# Side-chain recognition between a minibinder and a PilZ domain protein

The target is a PilZ domain-containing protein from Paraglaciecola.

Target sequence: MSLNHRTSNRAPLALEVKVRHMGKEMGETCTRNISPFGAFIEMPHPELRPDDFIELYFTDEQQNDALLLQKGLITHCSQEGIGVLFAYDSNEFRQMLHKKMPNKHRSRVFSS

Starting minibinder: SAEEILAAAQRLGINFNPYRPQTDAEVREIQRVLRQARALPPSVKRDYLIVLLERMLRFIARERRRRARAQ

A model of the two together, with the target as the first chain:
């Protein structure tokens, strides 16, 4: 089953992300779009399958390149990459995302 | 209450550790909270948490099968 439309309020934003899967480093890539609830990540890989657990490390350049961990579950895979549903909603991650999000997308992406 | 059910579902996501086997009690708690969330009126947060908990249960089941066959 696909996510409903409200969880797909992602905005186009390319963020660098390090990807780990089951304890193994898969490499670095970028998001294609992202919201507080999930992202599409440009990493097509045969080992990445739906309902797999994945760890995502985002760089917060404004805090000495500190890495912010987001955990997630793969929702779908295609030849272009993977959709990921984040496993939790943290204020720190939301704040980092809000600072990097263009103003034109903020009201839609960060509904309250 | 709806707020309490959604908070419980959120805590299950926050506390999920995929590197350790989940106990039967932990699985039953996820299933219980999922049933409660499904009974709530639709909302963006509810729908997100339902999908999250469903995916967690699928991951757990797959890992249990993998562990049962590992030598």
């Amino acid at each position: 089953m696909s996510l409903n439309h409200r969880t797909s309020n992602r905005a186009p934003l390319a963020l660098e992300v390090k990807v780990r899967h089951m304890g193994k480093e898969m490499g670095e890539t970028c998001t294609r779009n992202i919201s507080p609830f999930g992202a599409f990540i440009e990493m097509p890989h045969p080992e990445l399958r739906p309902d797999d657990f994945i760890e995502l490390y985002f760089t917060d350049e404004q805090q000495n390149d500190a890495l912010l961990l987001q955990k997630g579950l793969i929702t779908h895979c295609s030849q272009e990459g993977i959709g990921v549903l984040f496993a939790y909603d943290s204020n720190e991650f939301r704040q980092m995302l809000h600072k990097k999000m263009p103003n034109k997308h903020r009201s839609r992406v960060f509904s309250s | 209450s709806a707020e309490e059910i959604l908070a419980a579902a959120q805590r299950l996501g926050i506390n999920f550790n995929p590197y350790r086997p989940q106990t039967d009690a932990e699985v039953r708690e996820i299933q219980r909270v999922l049933r409660q969330a499904r009974a709530l009126p639709p909302s963006v947060k509810r729908d997100y948490l339902i999908v999250l908990l469903e995916r967690m249960l699928r991951f757990i089941a797959r890992e249990r099968r993998r562990r049962a066959r590992a030598q």

All structures and effects described here come from computational prediction and assessment of the interface, not from measurement.

## Helix contacts with the target's loops

The first design makes the replacement Q10N in the binder's first helix, where Q10 only grazes target A87, Y88 and D89. The predicted gain is large, and this design becomes the baseline, the best so far and the one on which the next is built. N10 rests against target Y88 and D89 and hydrogen-bonds to the D89 backbone. Binder K45 and Y48 gain contacts in the same region, while R55 and R58 lose some packing elsewhere. The shorter side chain probably places its amide at a better distance from the target backbone.

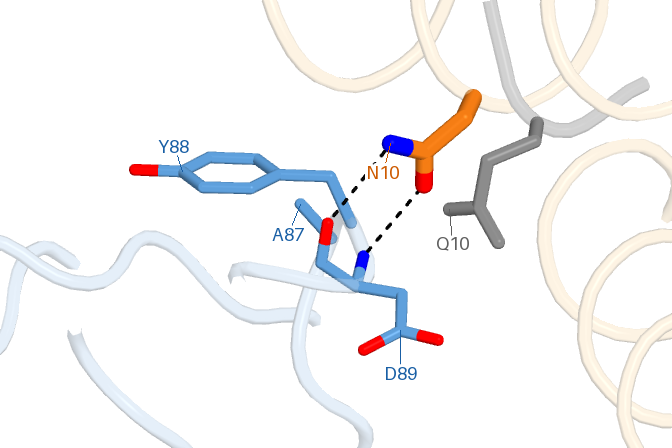
Q10N beside target A87, Y88 and D89, with the old side chain in gray, the new one in orange and target residues in blue. The close-ups each come from a single predicted structure, whose polar contacts are dashed; the text counts only contacts that most of the models share.

V44K changes a valine in the binder's third helix that touches target F37 and S112. The prediction is essentially unchanged, and the baseline keeps valine. Lysine retains S112 and hydrogen-bonds to target S111 but leaves F37, so the polar contact may simply offset the lost hydrophobic one.

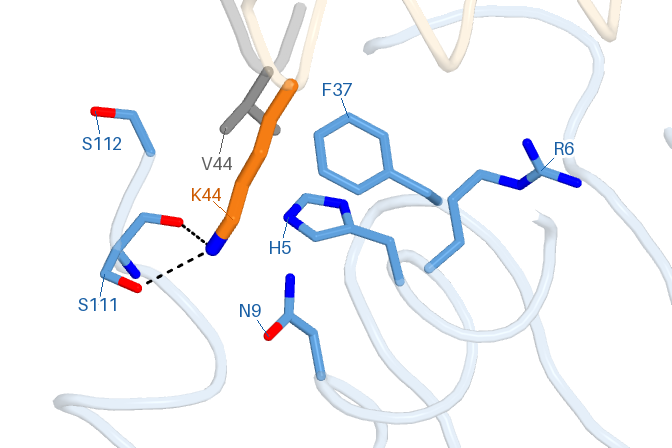
V44K with nearby target residues, including F37, S111 and S112.

## The binder's loop

Y19L replaces a loop tyrosine that lies against target M22. The design underperforms in silico and is set aside. Leucine still reaches M22, although binder K45 loses its packing against target D89. The local contacts do not readily explain the loss, but leucine lacks the hydroxyl that lets Y19 hydrogen-bond to target E55 in the starting model.

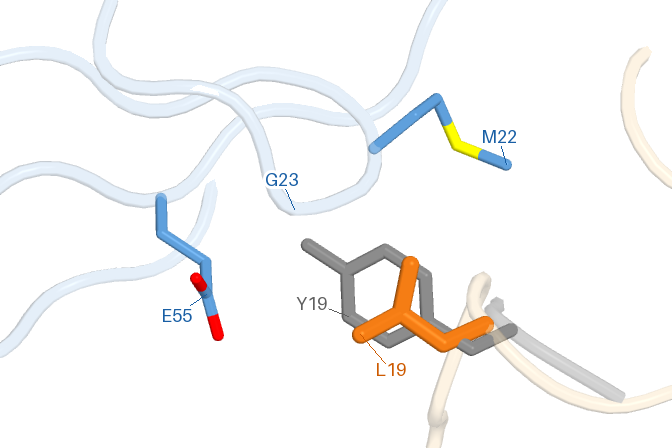
Y19L beside target M22, G23 and E55.

Y19G removes the same side chain from its place against target M22 altogether. This design comes out behind in the prediction, so Y19 stays. Glycine makes no consistent target contact, and binder Y48 loses its packing against target Y88. Taken with leucine, the result suggests that the site favors the reach, ring or polar tip of tyrosine.

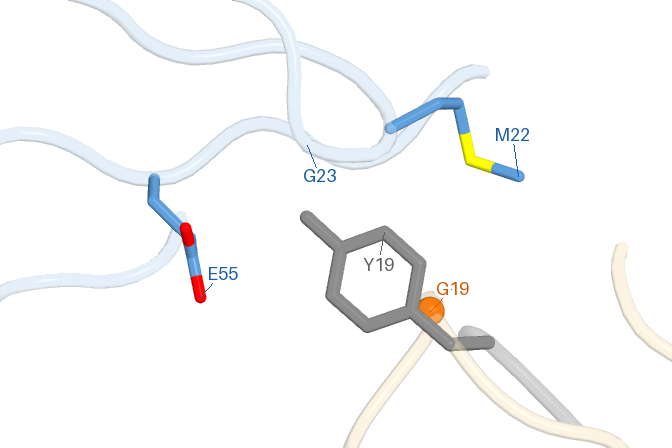
Y19G with target M22, G23 and E55.

The next design is F16Y+K45R+R58K. In the baseline, F16 touches target F53 and makes a backbone hydrogen bond to target K71, K45 lies against target D89 in a salt bridge, and R58 pairs with target D51. The combination is expected to be a weaker binder and is dropped. Y16 preserves the loop contacts and R45 keeps the salt bridge without the packing, whereas K58 touches D51 without a salt bridge. Losing that charge pair is a plausible cause, but the replacements are not tested separately.

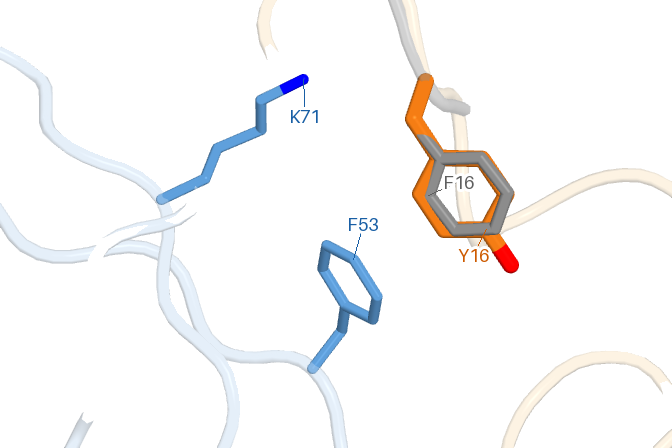
F16Y beside target F53 and K71.

## Along the third helix

M56L alters a binder methionine that makes only glancing contact with target F53 and L73. It outperforms the baseline in silico and is carried forward. L56 settles against L73, suggesting that a compact, branched side chain fits this hydrophobic patch on the target's strands better than flexible methionine does.

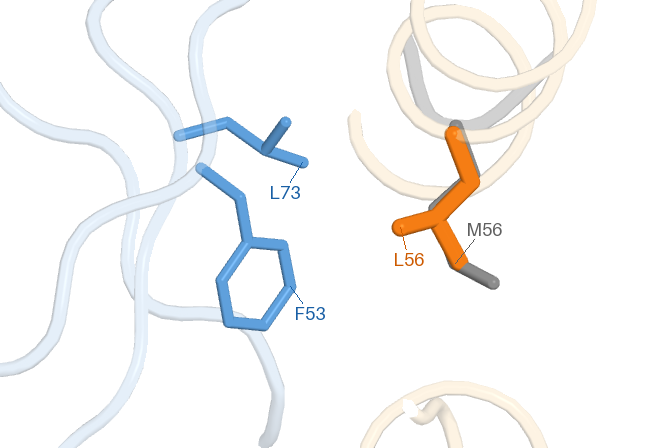
M56L next to target F53 and L73.

V51E puts an acidic residue in place of a binder valine that contacts target L3 and L85. The result is a predicted gain, and E51 joins the baseline. Glutamate gives up L3 but keeps L85 and forms a salt bridge with target R6. Binder R55 and R62 also gain packing against target L73 and R49, respectively. A longer polar side chain probably suits this site because its carbon stem can cover the leucine while its tip reaches more polar surroundings.

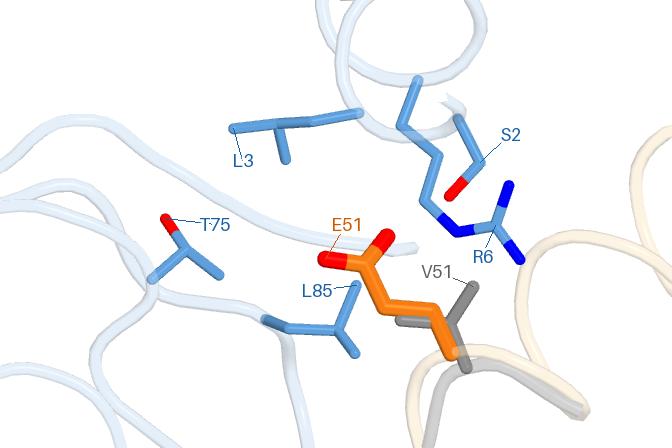
V51E among target residues including L3, R6 and L85.

E51T then shortens the binder side chain that spans target L85 and R6. A predicted loss follows, and glutamate is retained. Threonine still touches L85 and exchanges the salt bridge for a hydrogen bond to R6. Like valine, it is short and branches next to the backbone, a shape that may serve both this site and the helix less well.

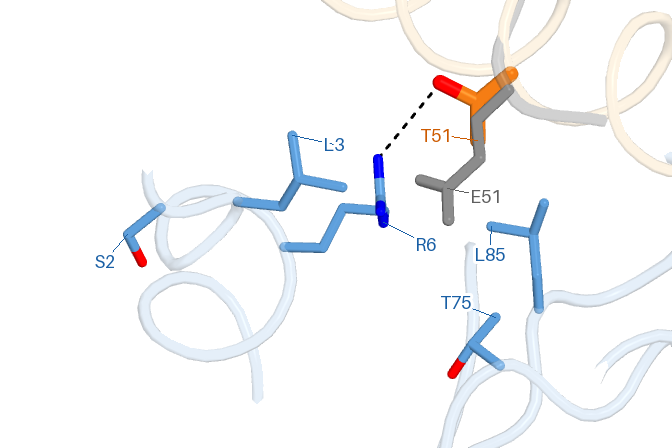
E51T with target L3, R6, T75 and L85 among its neighbors.

I50V trims a binder residue that has no persistent contact with the target. The two designs are about level in the prediction, and I50 remains. Valine also stays clear of the target, which probably explains the indifference, although neighboring E51 gains some packing against target R6.

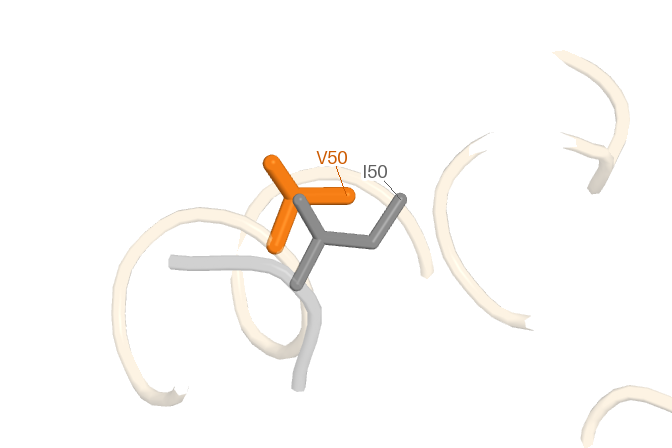
I50V, with no target residue near enough to be drawn.

F59Y adds a hydroxyl to a binder ring that sits against target M22 and F53. The design comes out behind in the prediction and is not kept. Y59 holds on to F53 but loses M22, and binder R62 no longer rests against target R49. A polar tip may be hard to accommodate in this hydrophobic patch without shifting the ring.

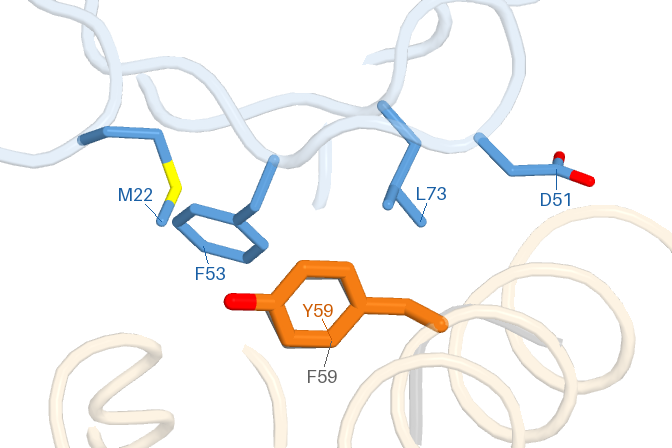
F59Y beside target M22, D51, F53 and L73.

## Around target R6, K71 and Y88

D47E lengthens an acidic binder residue whose backbone hydrogen-bonds to target R6. It makes no appreciable difference in silico, so the baseline stands. E47 touches target H5 in place of that bond, binder E51 gains packing against R6, and binder R55 comes near the like charge of R6. These small changes may cancel.

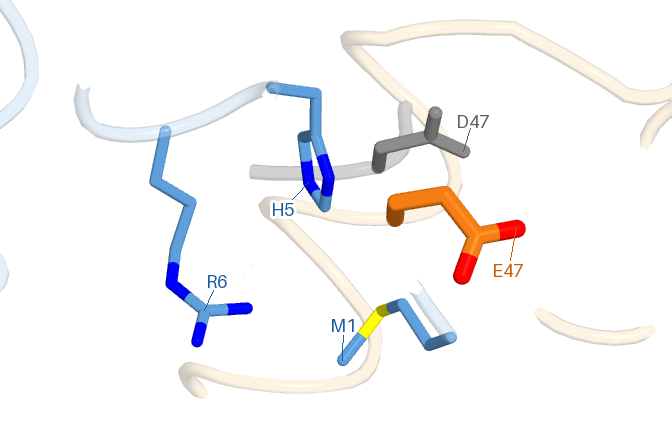
D47E near target M1, H5 and R6.

F16R+D47Q+R55M changes both the loop and the third helix. Binder F16 contacts target F53 and K71, D47 has its backbone bond to target R6, and R55 forms a salt bridge with target D51 while lying across L73 and T75. This design is expected to be a much weaker binder, and none of it is retained. R16 keeps the backbone bond to K71 but loses F53, and Q47 has no lasting contact. M55 touches target D51, L73, T75 and L85 but cannot form a salt bridge. Binder N10 and I14 also lose contacts in the first helix. The missing aromatic contact and charge pair may both matter, but the loss cannot be assigned to any one replacement.

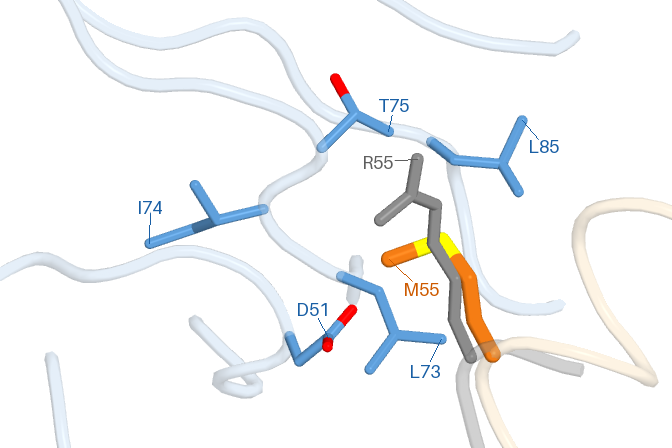
R55M with target D51, L73, I74, T75 and L85.

Y48P replaces a binder tyrosine that contacts target R6, F37, L85, F86 and Y88 and hydrogen-bonds to the backbones of F86 and Y88. The design underperforms in silico, leaving Y48 in place. Proline retains only F37, and binder R55 approaches the positive charge of target R6. The loss probably reflects the missing ring and hydrogen bonds, perhaps compounded by proline's tendency to distort a helix.

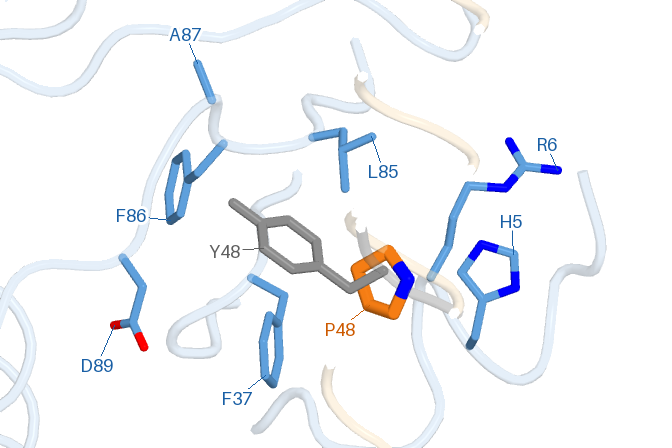
Y48P among target residues including R6, F37, L85 and F86.

I14Q+D47S+L49Y alters the first and third helices. Binder I14 touches target Y88 and bonds through its backbone to target K71, D47 bonds through its backbone to target R6, and L49 just brushes R6. The combination comes out ahead in the prediction and becomes the baseline. Q14 keeps the contacts of isoleucine, S47 has no regular partner, and Y49 only skims target D89, while binder K45 moves near the like charge of target R94. These contacts do not explain the gain, and no single replacement can be credited.

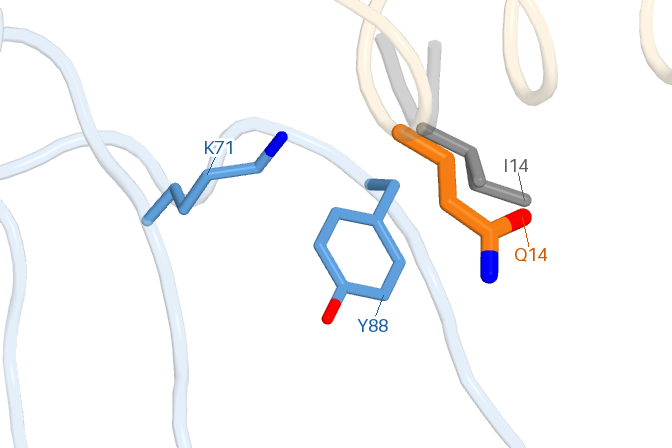
I14Q beside target K71 and Y88.

E51Q removes the charge from the binder residue that pairs with target R6 and covers target L85. Predicted performance holds steady, and E51 stays. Glutamine keeps the L85 contact without the salt bridge. Since glutamate and glutamine fare alike while valine and threonine trail glutamate, length and shape probably matter more here than charge.

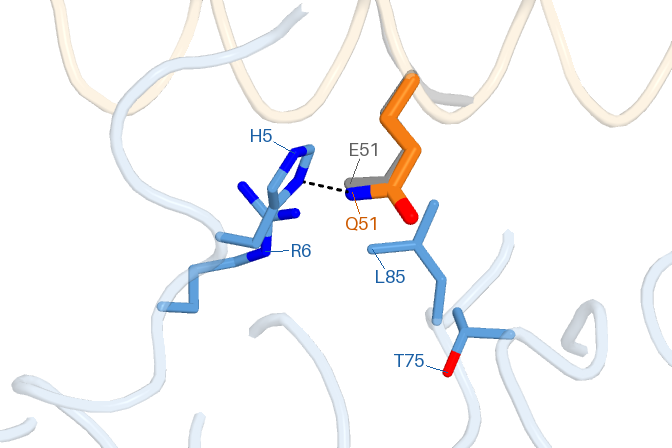
E51Q with target H5, R6, T75 and L85.

Q14F puts an aromatic ring where binder Q14 touches target Y88 and makes a backbone hydrogen bond to target K71. The prediction shows neither a clear gain nor a clear loss, and the baseline keeps Q14. Phenylalanine makes the same contacts as glutamine and isoleucine. The position may be tolerant because its hydrogen bond uses the main chain and all these side chains can reach Y88.

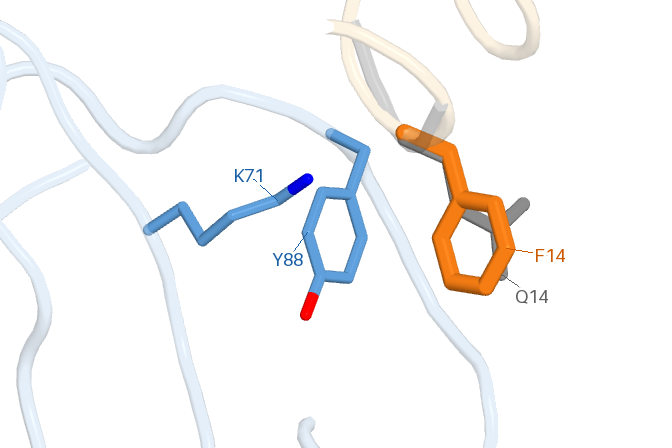
Q14F next to target K71 and Y88.

## The whole interface

The best design carries Q10N+I14Q+D47S+L49Y+V51E+M56L. It comes out far ahead of the starting minibinder in the prediction, and its interface is modelled with confidence.

Final sequence: SAEEILAAANRLGQNFNPYRPQTDAEVREIQRVLRQARALPPSVKRSYYIELLERLLRFIARERRRRARAQ

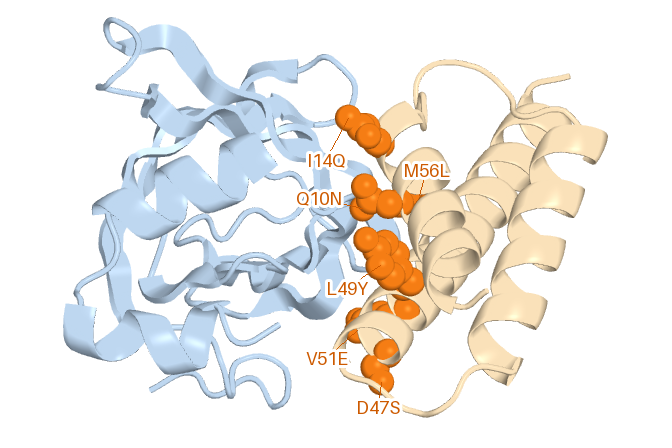
The final complex, with the target in pale blue, the binder in pale orange and the side chains that differ from the start as orange spheres.

The predictions favor a binder that covers the hydrophobic residues of the target's strands and hydrogen-bonds to the nearby backbone. Around target F86 to D89, that means a short amide at binder position 10 and tyrosine at 48. Over target M22, F53 and L73, it means tyrosine at binder position 19, leucine at 56 and phenylalanine at 59, with the ring of F16 also against F53. Binder position 51 does best with a long polar side chain, glutamate or glutamine, across target L85.

The favored models also keep binder R55, R58 and R62 paired with the acidic target residues D51 and D52, though no design isolates their contributions. Binder positions 14 and 16 hold target K71 through their backbones, and positions 14, 44, 47 and 50 tolerate the single replacements tried.

The predictions disfavor leucine or glycine at binder position 19, proline at 48, short branched residues at 51 and an added hydroxyl at 59. They also argue for caution with combinations that give up a salt bridge to target D51.